Q: What are the target and the starting binder?

A: The target is an HK97 gp10 family phage protein from Sphingobium, possibly one domain of it: MAKVDLSKFIDNSLKAEFEAKPYDISKDRSKLTARLEAALAQFTSNGNVKGPKLWKAKNGVVEFKAAVNGVDLTINGSTTNYIPESQFEPFLNALIEATNEGAFDTVFAAGAAAPAKTSGASKQKRNVSEASRLNIRVGGFRRGGKTDAEIRKQLTREGVDKAAIEAAIAYKRPGR

The binder is a nanobody, numbered sequentially along its chain rather than by an antibody scheme: EVQLVESGGGLVQAGGSLRLSCVASGITSLKGLLAWYRQPPGNERDWVATIGSSVIGYADSVKGRFTVSRDNAKNTLYLQMNSLEPEDTATYYCWDHRRRIWGQGTLVTVSS

The predicted pose of the binder on its target:
């Protein structure tokens, strides 16, 4: 007798969406404006105020580059820009104002969505969850009377990786 | 309209102290990067001190003698000046980097 297949209703990969925290754009705006203000303080103090390494001056020209969350800012089509030294203070003030008006919000959102460090850890946890779902399916096939050979054939037909199939067939449930 | 008004200047003997204030009028907040500058007689305006959300700094000539602070509830920027020297004689200005406005200045004269 066929048993009801509850797995067609369940997608435990949705746990990540359930637990997702709302993104707060104002924190990233404040982070960038604080860095820009520190650079402005450094520039207007002739280096007496410590600041981030966003600029350097040579031959009356300032080279400027900034990044937030590992993403370089594009200004006037370039991530590195050259400003006359006499215009650098007005430039930084305009950039701070633009930041507060949302000019770089899409950059912040992109950087927050895909940090390289967390994707590795998340993929490992998701792979473990996928193995657990496969173990449950193999147990269900066995209760339905399928042999391990039939289970292998079916999972191979579904495109399941061979290593995952063999791990699920070898799996023993705790306490049994 | 937004105005910055400095006060607390005056004549003081060398070794003395003064506290300057810079008050914003109108509905402005003095948040962000704020600075004190000074202009000695016959000279260019020089940077003195800066205070921001995460930064504070001083010109070498005033380190250890001057302290910049602010009171956000009162929209007021302060400069405490101790151990004053004749070389500190200048008109002192506050500067709001965000709004790009100067105050009118307050004269400090330090006599020998």
């Amino acid at each position: 007798m066929a048993k009801v297949d509850l797995s067609k209703f369940i997608d435990n990969s949705l746990k990540a969406e359930f637990e997702a925290k709302p993104y707060d754009i104002s924190k990233d705006r404040s982070k960038l404006t604080a860095r820009l203000e520190a650079a402005l303080a450094q520039f207007t103090s002739n280096g007496n105020v410590k600041g981030p390494k966003l600029w350097k001056a040579k031959n009356g020209v300032v080279e400027f580059k900034a990044a937030v969350n590992g993403v370089d800012l594009t200004i006037n089509g370039s991530t590195t820009n050259y400003i006359p030294e006499s215009q650098f203070e007005p430039f930084l003030n305009a950039l701070i104002e633009a930041t507060n008006e949302g000019a770089f919000d899409t950059v912040f959102a992109a950087g927050a969505a895909a940090p390289a460090k967390t994707s590795g850890a998340s993929k490992q946890k998701r792979n473990v969850s996928e193995a657990s779902r496969l173990n449950i399916r193999v147990g269900g096939f066995r209760r339905g009377g399928k042999t391990d050979a039939e289970i292998r054939k079916q999972l191979t037909r579904e495109g399941v990786d061979k290593a995952a199939i063999e791990a699920a067939i070898a799996y023993k449930r705790p306490g049994r | 309209e937004v105005q910055l008004v400095e006060s607390g200047g005056g004549l003081v003997q060398a070794g003395g102290s003064l506290r300057l204030s810079c008050v914003a009028s109108g509905i402005t907040s003095l948040k962000g990067l704020l600075a004190w500058y000074r202009q000695p007689p016959g000279n260019e305006r020089d940077w003195v001190a800066t205070i921001g959300s995460s930064v504070i700094g001083y010109a070498d000539s005033v380190k250890g003698r001057f302290t910049v602070s602010r009171d956000n509830a009162k929209n007021t920027l302060y400069l405490q000046m101790n151990s004053l020297e004749p070389e500190d004689t200048a008109t002192y200005y506050c500067w709001d980097h965000r709004r790009r406005i100067w105050g009118q200045g307050t004269l400090v004269t330090v006599s020998s």

All structures and outcomes here come from computation, and none is a laboratory measurement.

Q: Where does the nanobody sit?

A: The site is mostly helical, taking in target A34, E37, L40, A41, T44, S45, E89, P90, N93 and E97, plus loop residues N48 and V49. At the start, binder L33 in CDR1 lies against target L40 and A41, and binder V55 in CDR2 meets target A38. The binder's framework W47 covers target S45, N48 and V49, while its CDR3 reaches target E89 and N93.

Q: What does H97S do to the binder's CDR3?

A: The histidine rests against target L40 and T44 and hydrogen-bonds to target E89, while a backbone hydrogen bond links it to target N93. With serine, predicted affinity increases greatly, and this candidate becomes the working design.

Serine gives up the packing but keeps those bonds and adds a side-chain bond to target N93. In CDR2, binder S54 gains hydrogen bonds to target E37, and binder V55 now leans on that glutamate. The smaller side chain probably lets the whole binding face settle more snugly.

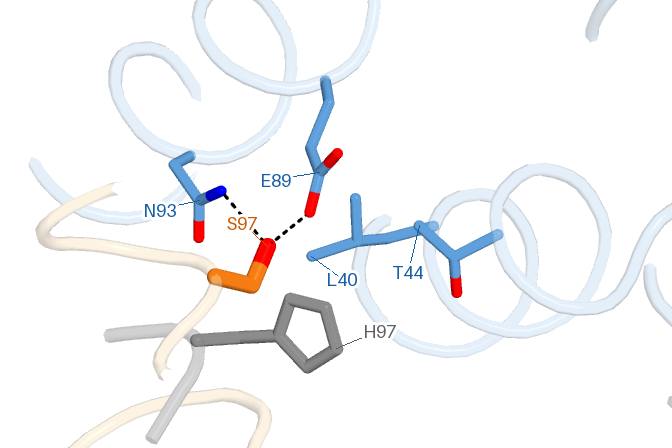
Binder H97S with the old side chain in gray, the new one in orange, and target L40, T44, E89 and N93 in blue. The close-ups each come from a single predicted structure, whose polar contacts are dashed; some don't hold up in repeat predictions, and the text doesn't count them.

Q: What about R98Y, next door in the binder?

A: The arginine forms a salt bridge with target E97. Predicted affinity is essentially unchanged, so the working design keeps R98. Tyrosine hydrogen-bonds to the same glutamate and lays its ring against target N93, which plausibly makes up for the lost charge pair.

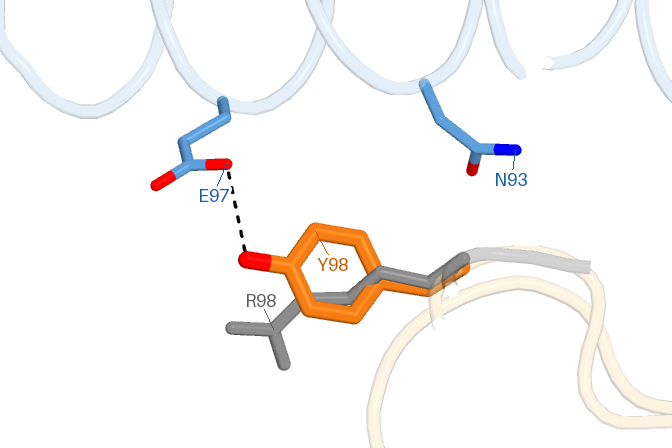
Binder R98Y with target N93 and E97.

Q: And binder S97W?

A: The serine hydrogen-bonds to target E89 and N93. Tryptophan is predicted to destabilize the complex severely and is not kept. No reliable binding arrangement emerges, so there are no new contacts to read. A large indole probably cannot fit where the short hydroxyl side chain works.

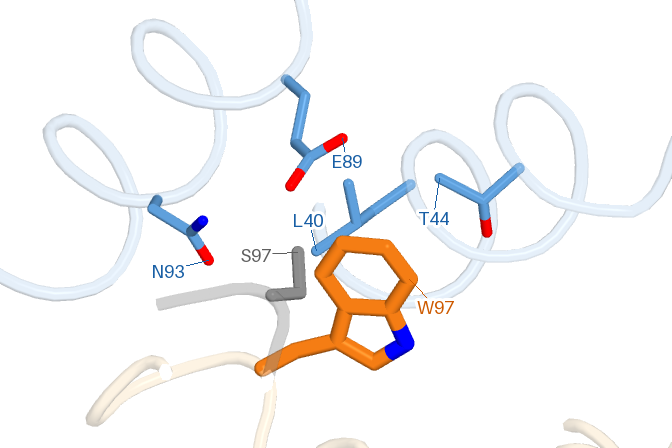
Binder S97W with target L40, T44, E89 and N93.

Q: How does L33S, in the binder's CDR1, fare?

A: In the working design, this leucine nestles against target E37, L40 and A41. Predicted affinity decreases sharply, and leucine stays. The candidate has no dependable placement on the target, likely because serine is too short and polar to cover the hydrophobic patch of target L40 and A41.

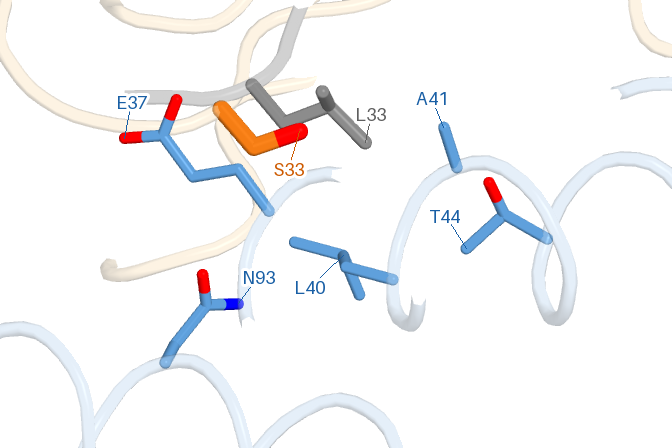
Binder L33S with target E37, L40, A41, T44 and N93.

Q: What happens with R98Y + R100E in CDR3?

A: Binder R98 pairs with target E97, and binder R100 lies along target P90. The combination is predicted to destabilize the complex greatly, so neither change is adopted.

The tyrosine makes the same contacts as before, while the glutamate only grazes target P90. Since R98Y alone makes little difference, R100E is the likely cause. It loses packing and may also bring unwelcome negative charge to a region containing target E89 and E97.

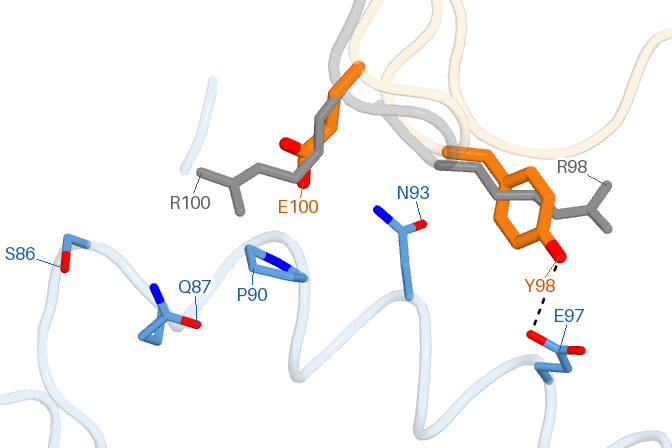
Binder R98Y + R100E with target S86, Q87, P90, N93 and E97.

Q: And G57D + S97I?

A: Binder G57, in CDR2, just brushes target V49, and binder S97 bonds to target E89 and N93. There is a large decrease in predicted affinity, and the working design stands. The candidate's position on the target is uncertain. Isoleucine removes the hydroxyl and adds branched bulk, while aspartate puts a charge near a hydrophobic valine. Either change could be responsible.

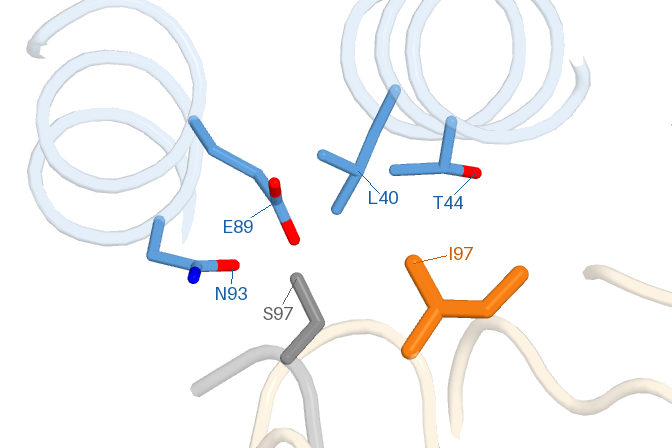
The binder's S97I change with target L40, T44, E89 and N93.

Q: What do the predictions say about S97D + R100K?

A: These replace the binder serine that bonds to target E89 and N93 and the binder arginine that rests on target P90. Together they are predicted to destabilize the complex strongly, and both are dropped. No trustworthy docked structure results. Aspartate facing target E89 would be expected to repel it, but lysine is not tested alone and may share the blame.

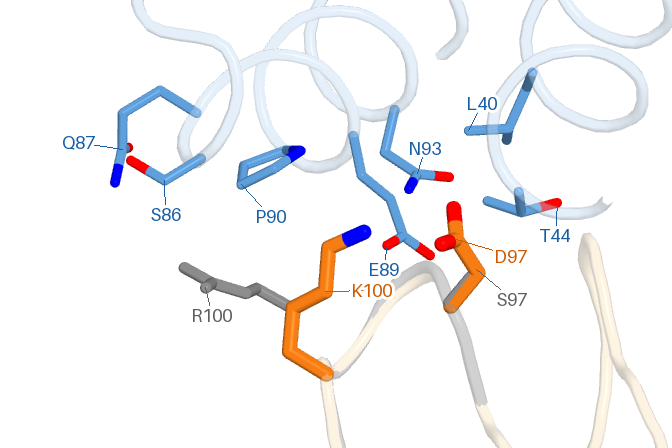
Binder S97D + R100K laid onto the working design's pose, with target residues including E89, P90 and N93.

Q: What comes of L30M + R99N?

A: Neither binder L30 in CDR1 nor binder R99 in CDR3 touches the target consistently. The pair is predicted to stabilize the complex, and both changes join H97S in the working design. The new residues make no lasting contact either, so the contacts do not explain the gain. An effect on loop shape is possible, but neither change can be credited individually.

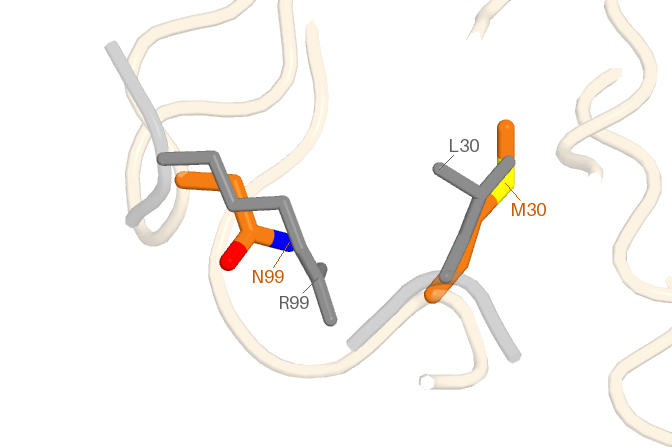
Binder L30M + R99N, with no target residue close enough to be drawn.

Q: How about S53D in the binder's CDR2?

A: This serine holds target E37 through both side-chain and backbone hydrogen bonds. Predicted affinity stays about level, and serine is retained.

Aspartate keeps the backbone bond but places its negative charge near target E37, and binder L33 loses touch with that glutamate. The contacts alone would suggest a penalty, so the serine's side-chain bond may be dispensable.

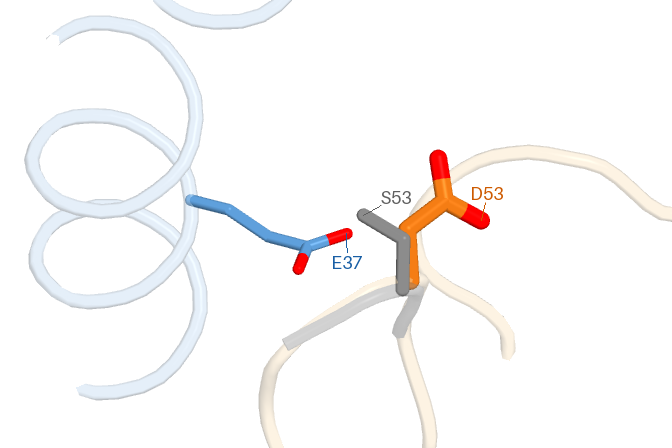
Binder S53D with target E37.

Q: What does S97Y do?

A: It replaces the binder serine bonded to target E89 and N93. Predicted affinity decreases steeply, and the change is discarded. The nanobody finds no convincing fit. Tyrosine has a hydroxyl too, but carries it at the far end of a ring, which suggests that size and reach matter here as well as hydrogen bonding.

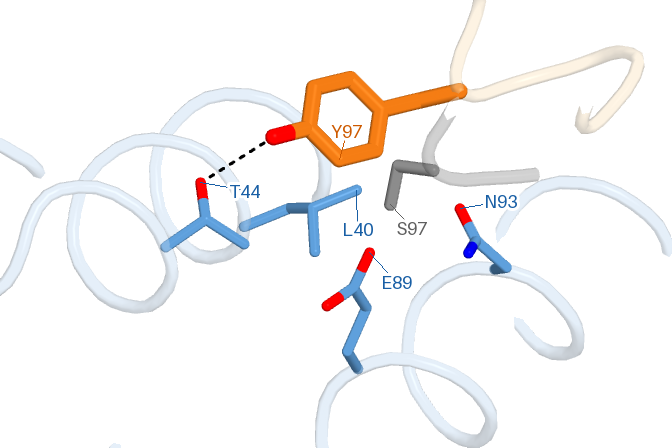
Binder S97Y with target L40, T44, E89 and N93.

Q: And G32L in the binder's CDR1?

A: The glycine has no persistent contact with the target. Leucine is predicted to destabilize the complex substantially, so glycine remains. The binding arrangement becomes uncertain, and no lost contact accounts for it. Glycine may permit a backbone shape that positions the neighboring binder L33.

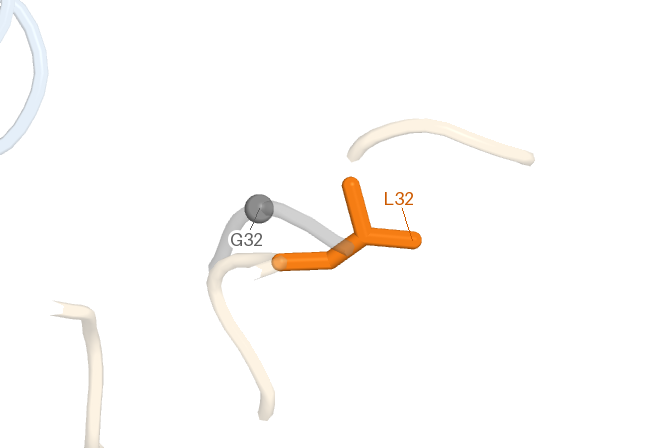
Binder G32L, with no target residue close enough to be drawn.

Q: What happens with G52D in CDR2?

A: Binder G52 makes only a glancing contact with target E37. The decrease in predicted affinity is large, and the working design is unaltered. The candidate cannot be placed with confidence. An added side chain may crowd the target helix or distort the loop, and the like charge of target E37 could add to the cost.

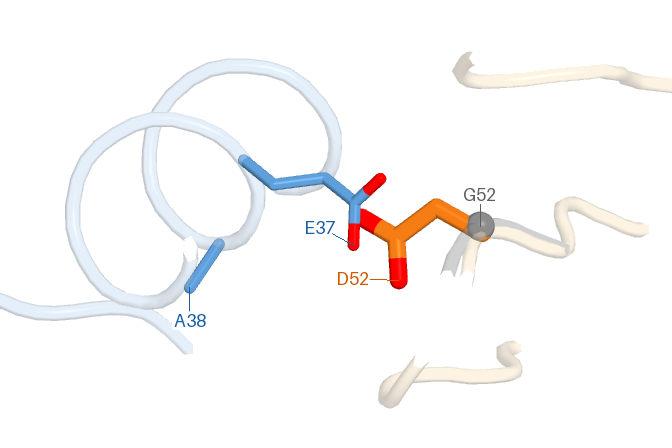
Binder G52D laid onto the working design's pose, with target E37 and A38.

Q: What about binder S53R?

A: The serine's side chain and backbone both bond to target E37. With arginine, predicted affinity decreases, so serine stays.

The backbone bond survives, but arginine hydrogen-bonds to target T33 instead of forming a salt bridge with target E37, and the nanobody shifts. Since the shorter aspartate is tolerated, length seems to matter more than charge.

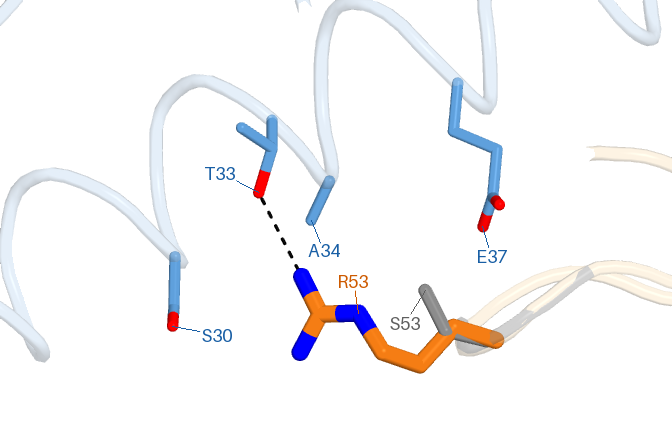
Binder S53R with target S30, T33, A34 and E37.

Q: How does V55R, in the same loop, fare?

A: Binder V55 sits against target E37 and A41. Arginine is predicted to destabilize the complex heavily and is not carried forward. No well-defined complex emerges. A compact hydrophobic side chain probably suits this close contact with the helix better than a long, charged one.

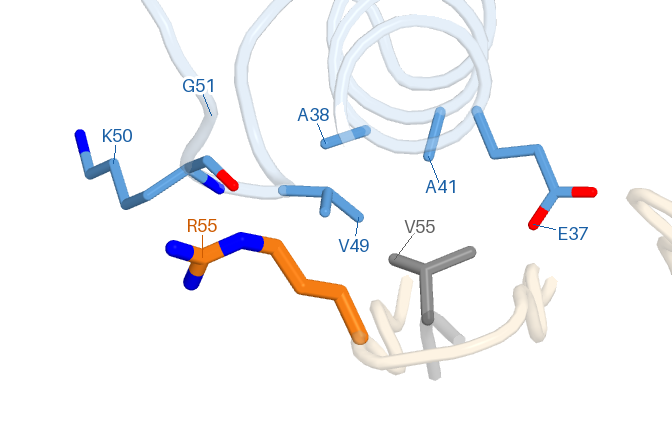
Binder V55R with target residues including E37, A38, A41 and V49.

Q: And G52R?

A: This binder glycine lightly touches target E37. Predicted affinity decreases drastically, so glycine is kept, and the candidate's placement is again unreliable. Both charges fare badly here, which points to lack of room or a need for glycine's backbone flexibility.

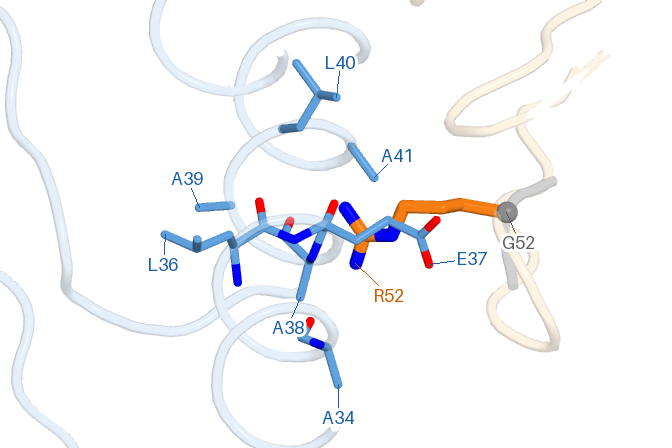
Binder G52R laid onto the working design's pose, with target residues including A34, E37, A38 and A41.

Q: Which design comes out best overall?

A: The one carrying L30M + H97S + R99N. Its predicted affinity increases greatly over the start, though confidence in its modelled interface is only moderate.

Its sequence is: EVQLVESGGGLVQAGGSLRLSCVASGITSMKGLLAWYRQPPGNERDWVATIGSSVIGYADSVKGRFTVSRDNAKNTLYLQMNSLEPEDTATYYCWDSRNRIWGQGTLVTVSS

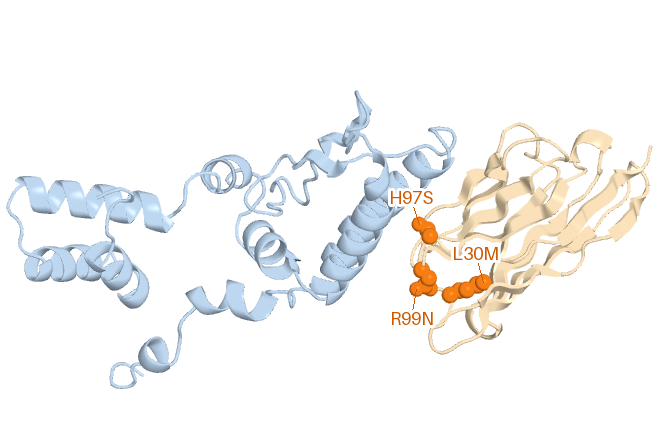
The whole final complex, with the target in pale blue, the binder in pale orange and the side chains that differ from the start as orange spheres.

Q: What does this target want from a binder?

A: The predictions favor a small, uncharged hydrogen-bonding residue at binder position 97, where serine engages target E89 and N93. They favor hydrophobic side chains at binder 33 and 55, against the helix bearing target E37, L40 and A41, with binder S53 and S54 bonding to E37. Arginine at binder 100 suits target P90, while either arginine or tyrosine at binder 98 can engage target E97.

Binder Y37 bonds to the backbone of target T44, binder W47 covers target S45, N48 and V49, and binder W95 meets target E89, though none of these is varied. Binder M30 and N99 are favored as a pair, for reasons that remain unclear.

The predictions argue against bulky rings at binder 97, serine at 33, replacing the glycines at 32 and 52, and probably acids at 97 or 100. They also disfavor arginine at binder 52, 53 and 55, despite the nearby target glutamate: along this helix, a close fit appears to count for more than opposite charge.